The surface that this binder covers is mostly helical, a patch of hydrophobic side chains bordered by acidic and basic ones. It belongs to a DUF4065 domain-containing protein from an unclassified Cenarchaeum.

The target sequence is: MDTFDGILLLLYCKGDAHIGRIALQKLVYVAGHKIPTLEIPQYKLQYYGPFSEKLGRILERLVSTSFVTENMTPGGHYESYDYSLNDDGVDISNDLKRKPEYMTIKSFMDVCQETCNFDVAALSYASKILYLMADRSYDDAVLDAKKSDWGLYRGDIKTGIKTLQRLNLVKH

A 73-residue minibinder lays its first and third helices across that surface, and its starting sequence is: DEERMETILHALRSVFNAQADGGHLSPELIEDMIETLKRIAKNTKSAVIRRLANDYVPDLKKALKEAREALAQ

A model of the two together, with the target as the first chain:
């Protein structure tokens, strides 16, 4: 499944939840680990965890062509945007529901909503742990992620881990 | 018609991915995509497919202009 299709189906399955630019970056990264047939672009580790410039450009194109509506959150400092499908995005997503990945994407989104409610801090920890597991153990990845000085609550990493466990991406 | 929907999506994905990689499709390929979407919009009995094909012809024309400008440099 192309990244274009994946973004549309993720936003289709979010319902009334609010997902900003940073949260969407992390969500796509985690989804790519859960769903092997979902193509995701290259990610690099940035200050707040994995980030993809190419994903950002794909999202800008989806907004500029009016598949996706970008709303600005008044007074937002760290998550200034909220993304939703417009009518064309919904119509394409209704066709994309025939693809085998749809049910897995829906289940993935339901787990994320139930565990972290798409919280950006929780998703940032979850995605960083997965990124670090590429070259180290789960336990070492968790220890290293805990060293992140994001000014976030300690409970946010526990919430991120709960999401990963419910997705069967890590033990416990 | 699933085939016509997939044709529209393939054109859009191809342009979006090329632009996201910092490049352009060839002007000839984009011209062919534009003519294909116009033919779909003219011949389809699906209101949804007609609307989607018509909505994205202007975006393909913009992509064509950008591709031609890149070649002129």
């Amino acid at each position: 499944m192309d990244t274009f299709d994946g973004i549309l189906l993720l936003l289709y399955c979010k319902g009334d939840a609010h997902i900003g630019r940073i949260a969407l970056q992390k969500l796509v990264y985690v989804a790519g680990h859960k769903i092997p047939t979902l193509e995701i672009p290259q990610y690099k580790l940035q200050y707040y965890g994995p980030f993809s410039e190419k994903l950002g450009r794909i999202l800008e194109r989806l907004v500029s062509t009016s598949f996706v509506t970008e709303n600005m959150t008044p007074g937002g400092h760290y998550e200034s945007y909220d993304y939703s499908l417009n009518d064309d995005g919904v119509d394409i997503s209704n066709d994309l529901k025939r693809k085998p990945e749809y049910m897995t994407i829906k289940s993935f989104m339901d787990v994320c909503q139930e565990t972290c409610n798409f919280d950006v801090a929780a998703l940032s920890y979850a995605s960083k742990i997965l990124y670090l597991m590429a070259d180290r153990s789960y336990d070492d990845a968790v220890l290293d992620a805990k060293k992140s000085d994001w000014g976030l609550y300690r409970g946010d990493i526990k919430t991120g881990i709960k999401t990963l466990q419910r997705l069967n991406l890590v033990k416990h | 018609d699933e085939e016509r929907m997939e044709t529209i999506l393939h054109a859009l994905r191809s342009v979006f991915n090329a632009q996201a990689d910092g490049g352009h499709l060839s002007p000839e390929l984009i011209e062919d995509m534009i003519e294909t979407l116009k033919r779909i919009a003219k011949n389809t009995k699906s209101a949804v497919i007609r609307r989607l094909a018509n909505d994205y012809v202007p975006d393909l024309k913009k992509a064509l202009k950008e591709a031609r400008e890149a070649l002129a440099q």

Every structure and outcome here is computed, and none is measured. Each design is compared with the baseline, meaning the best sequence so far.

On the binder's third helix, R51 forms salt bridges with the target's D88 and D91. How would a design that differs only by R51P compare in affinity? Its predicted affinity is far lower, and no reliable pose emerges. Proline removes the positive charge and tends to break helices, and either effect could be responsible.

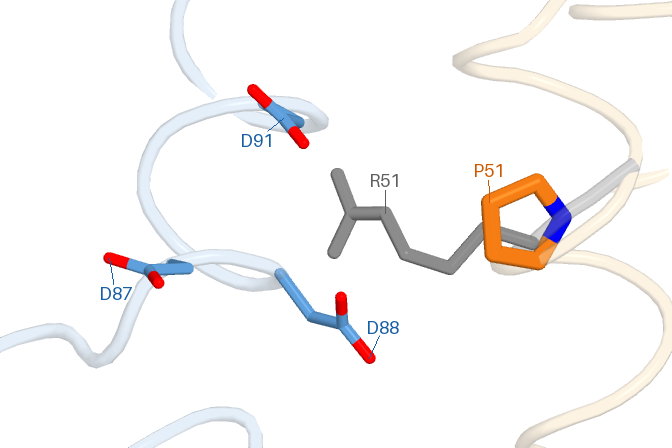
R51P laid onto the baseline pose, with the old side chain in gray, the new one in orange and target residues D87, D88 and D91 in blue. Each close-up shows one of several predicted models, with close polar atoms joined by dashes; the text counts only contacts that most of the models share.

Farther along that helix, D59 rests against the target's T65. What happens to binding with D59I? It is predicted to stay about level, so the baseline stands. Isoleucine touches target T65 and F67, and binder E6 gains a salt bridge to target K99. However, binder Y56 loses its contacts with T65 and its hydrogen bond to target D88, so gains and losses may cancel.

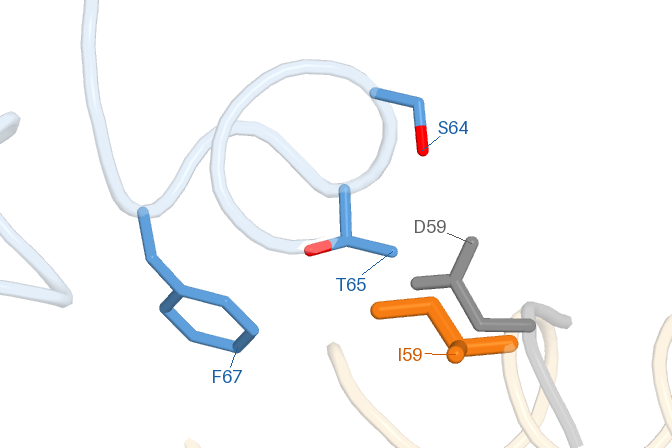
D59I beside target residues S64, T65 and F67.

On the binder's first helix, F16 nestles among the target's F4, R61, L62, T65 and F67. Does F16W improve affinity? No, predicted affinity drops sharply, and the binder's placement becomes uncertain. Tryptophan's double ring is probably too bulky for this hollow.

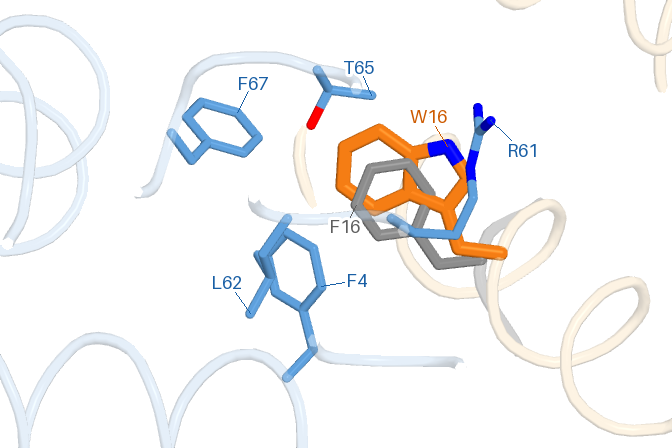
F16W among target residues F4, R61, L62, T65 and F67.

Near the start of the first helix, M5 leans on the target's D95. With M5I, is binding tightened or loosened? Seemingly neither, by the prediction, and the baseline keeps methionine. The binder adopts a different pose, with I5 against target F4 and R61, so the tie says little about how isoleucine suits the original site.

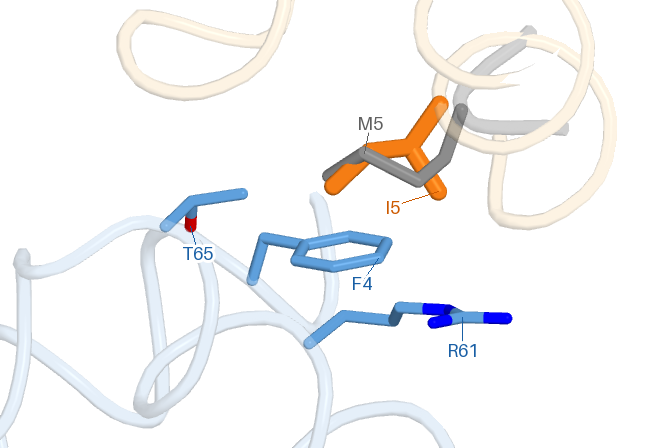
M5I near target residues F4, R61 and T65, with the old binder laid onto the new pose.

Next door on the binder, E6 makes a salt bridge with the target's R98. Is it true that E6R would impair recognition? True, predicted recognition is severely impaired, with no dependable pose. The likely cause is that an attractive pair becomes two arginines that repel each other.

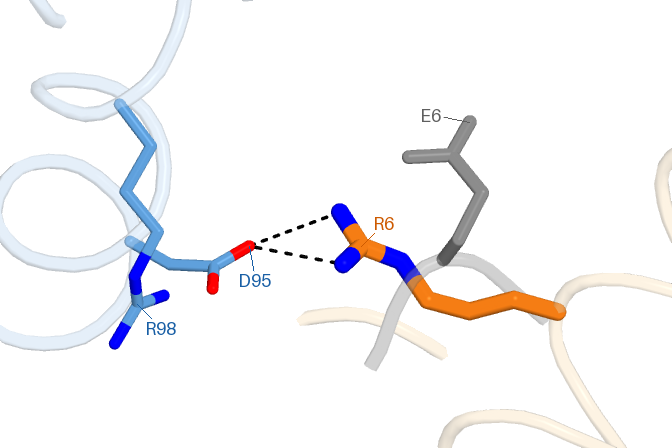
E6R with target residues D95 and R98.

Does M5N, which replaces the binder methionine lying against target D95, disrupt association? Yes, association is predicted to weaken, and the complex cannot be modelled with confidence. Asparagine is short, polar and a poor helix former, so it may cost both packing and helix stability.

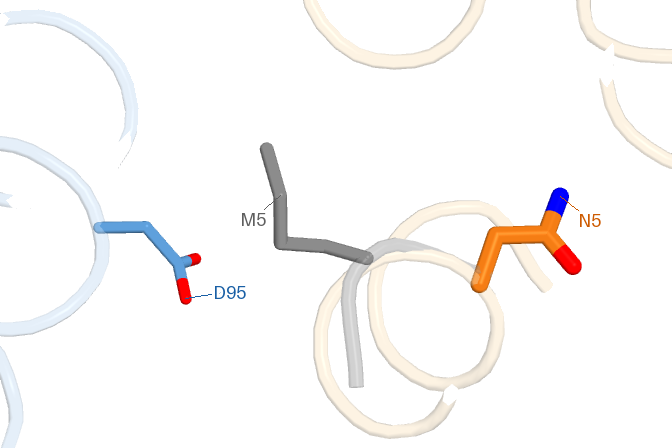
M5N laid onto the baseline pose beside target residue D95.

The binder's L52, on the third helix, sits against the target's D88 and I92. How would affinity compare with L52Y as the only substitution? It is computed to be much lower, and the binder finds no convincing position. A large ring tipped with a hydroxyl may not fit where leucine does.

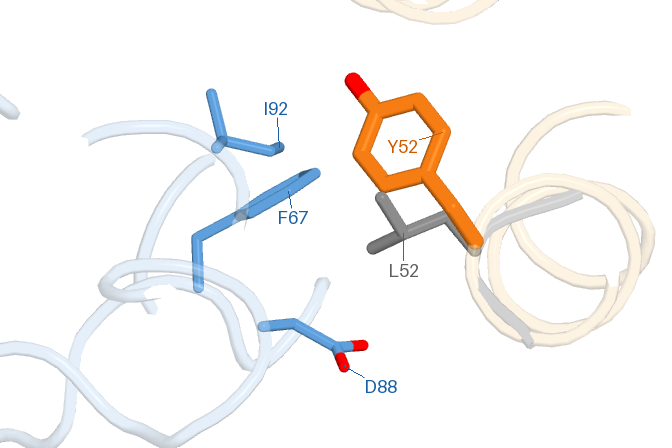
L52Y laid onto the baseline pose near target residues F67, D88 and I92.

On the first helix, R13 touches the target's D2 and F4 and forms a salt bridge with its D5, while lying near the like charge of its K99. What happens to binding with R13I? It is expected to go down, and no trustworthy pose remains. Losing the salt bridge and arginine's long reach probably outweighs any relief from K99.

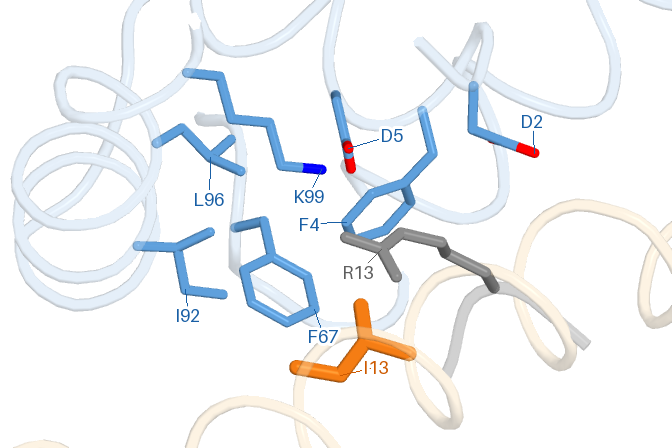
R13I laid onto the baseline pose among target residues including D2, F4, D5 and K99.

Consider again the binder's M5 and its contact with target D95. Does M5K improve affinity? No, predicted affinity falls steeply, and the pose is unresolved. Lysine might have paired with that aspartate, so the contacts do not explain the result. With isoleucine tolerated and asparagine disfavored, the position may prefer a nonpolar side chain.

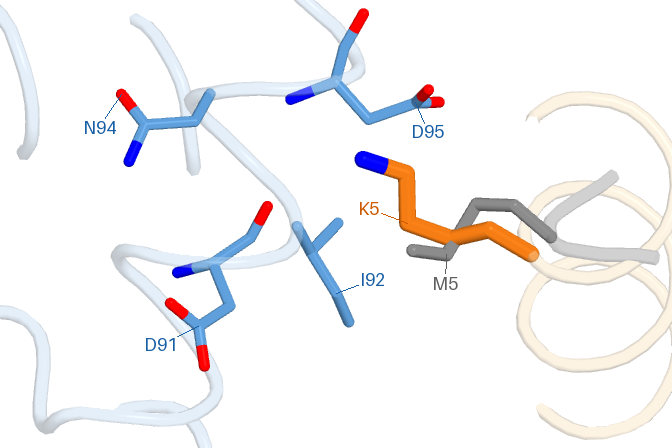
M5K laid onto the baseline pose near target residues D91, I92, N94 and D95.

On the third helix, Y56 lies against the target's T65, F67 and D88, hydrogen bonding to D88 and the backbone of T65. Does Y56F tighten or loosen binding? It loosens it greatly in the prediction, leaving no clear pose. Only the hydroxyl is removed, which suggests that its hydrogen bonds matter in this baseline.

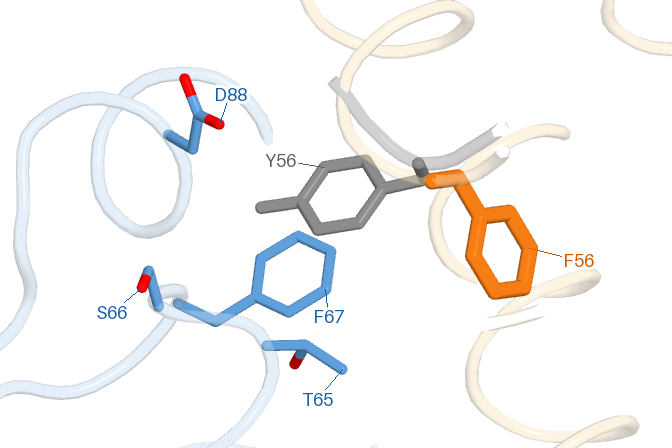
Y56F laid onto the baseline pose beside target residues T65, S66, F67 and D88.

The binder's L9, on the first helix, makes a hydrophobic contact with the target's I92. Would it be true to say that L9V impairs recognition? It would: modelled recognition suffers badly, and the binder cannot be placed reliably. Valine is one carbon smaller and may fall short of the target surface.

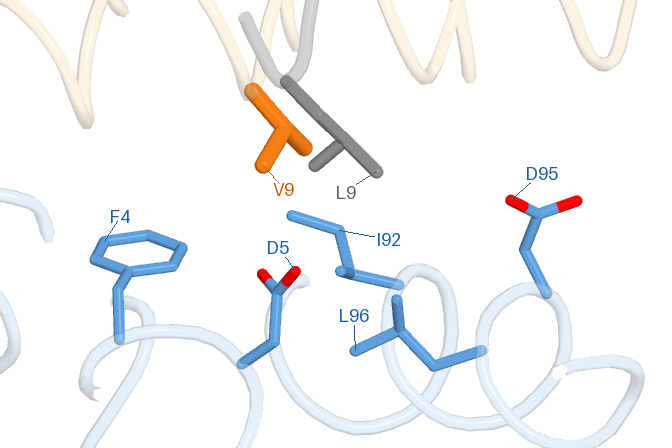
L9V with target residues F4, D5, I92, D95 and L96.

Return to the binder's R51, which bridges target D88 and D91. Does R51N disrupt association? Yes, the predicted disruption is large, with no settled pose. Asparagine and proline both give up the charge and both fare poorly, which points to the salt bridges, although neither residue is a good helix former.

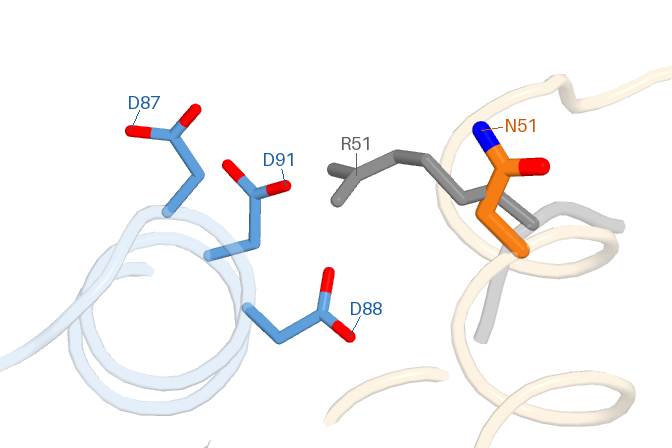
R51N laid onto the baseline pose near target residues D87, D88 and D91.

One turn along the third helix, D55 sits close to another negative charge, the target's D88. How would a design differing only by D55K compare? Its predicted affinity is far higher, and it becomes the baseline. K55 forms a salt bridge with D88, lies against it and target F67, and hydrogen bonds to the backbone of target T65 and S66. Turning repulsion into attraction probably drives the gain. Elsewhere on the binder, L12 gains contact with target F4, while F16 lets go of F67 and Y56 lets go of T65.

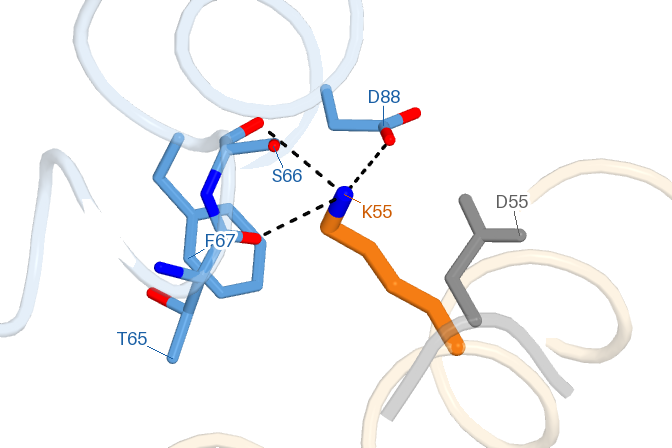
D55K with target residues T65, S66, F67 and D88.

Back on the first helix, L9 still meets the target's I92. With L9I, is binding tightened or loosened? Tightened, according to the prediction, and the substitution joins D55K in the baseline. I9 touches target D95 and L96 as well as I92. Binder D59 picks up contact with target T65, though binder E6 now lies near the like charge of D95. Valine branches in the same place as isoleucine yet fares poorly, so the site seems to reward this shape only at leucine's size.

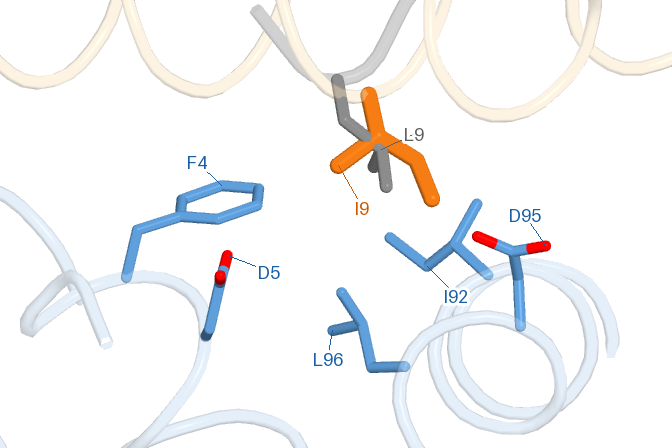
L9I with target residues F4, D5, I92, D95 and L96.

The binder's K55 now lies along target S66, F67 and D88, keeping its salt bridge and backbone hydrogen bonds. Is it true that K55F would impair recognition? True, predicted recognition is far poorer, so lysine stays. No credible pose is found. A phenyl ring might pack beside F67, but it offers neither charge nor hydrogen bonds, which this spot appears to need.

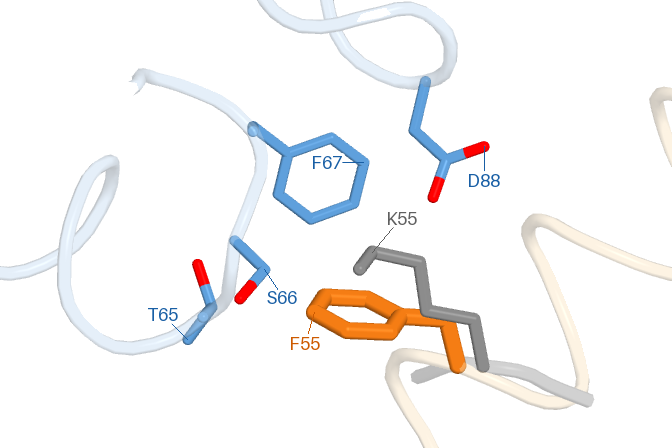
K55F laid onto the baseline pose beside target residues T65, S66, F67 and D88.

In this baseline, the binder's F16 contacts the target's F4, R61, L62 and T65. Does F16I disrupt association? No, association is predicted to improve, and the substitution is kept. I16 holds on to F4, R61 and L62 and trades T65 for target I58. Binder A20 gains packing against target R57, while binder Q19 loses its hydrogen bond to R61. Taken with the tryptophan result, this suggests that a compact hydrophobic side chain fits the hollow better than a ring.

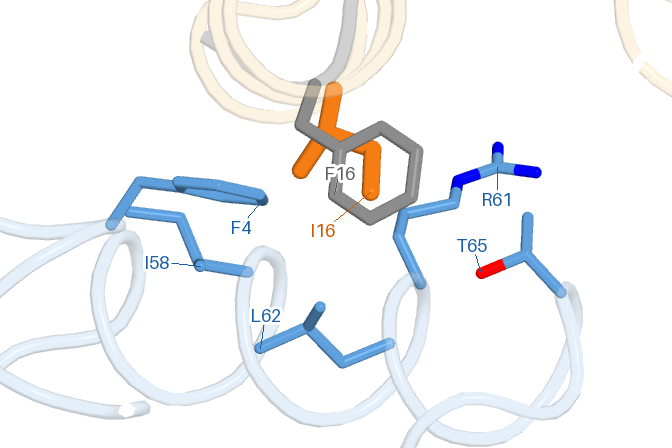
F16I among target residues F4, I58, R61, L62 and T65.

The best design overall carries L9I+F16I+D55K and is predicted to bind far better than the start, with a confidently modelled interface.

Its sequence is: DEERMETIIHALRSVINAQADGGHLSPELIEDMIETLKRIAKNTKSAVIRRLANKYVPDLKKALKEAREALAQ

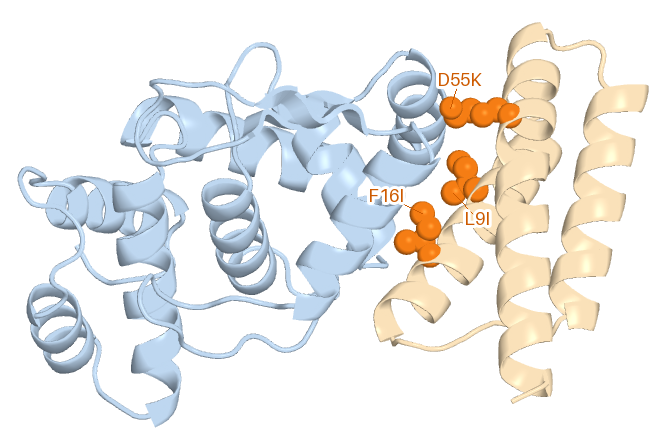
The whole final complex, with the target in pale blue, the binder in pale orange and the side chains of L9I+F16I+D55K as orange spheres.

What the predictions favor against this target is closely fitted hydrophobic packing bordered by complementary charges. On the binder's first helix, isoleucine suits position 9, against target I92 and L96, and position 16, against target F4, I58 and L62. The same helix does best with glutamate at 6 for target R98, arginine at 13 for target D5, and a nonpolar side chain at 5.

On the third helix, the predictions favor positive charges facing the target's acidic edge, with arginine at 51 for D88 and D91 and lysine at 55 for D88, alongside leucine at 52. Tyrosine is preferred to phenylalanine at 56 in the starting design, though it is not among the contacts of the final complex.

They argue against oversized rings at 16 and 52, a smaller side chain at 9, and asparagine or lysine at 5. They also disfavor giving up the salt bridges at 13, 51 and 55, or placing a like charge opposite the target's D88 or R98.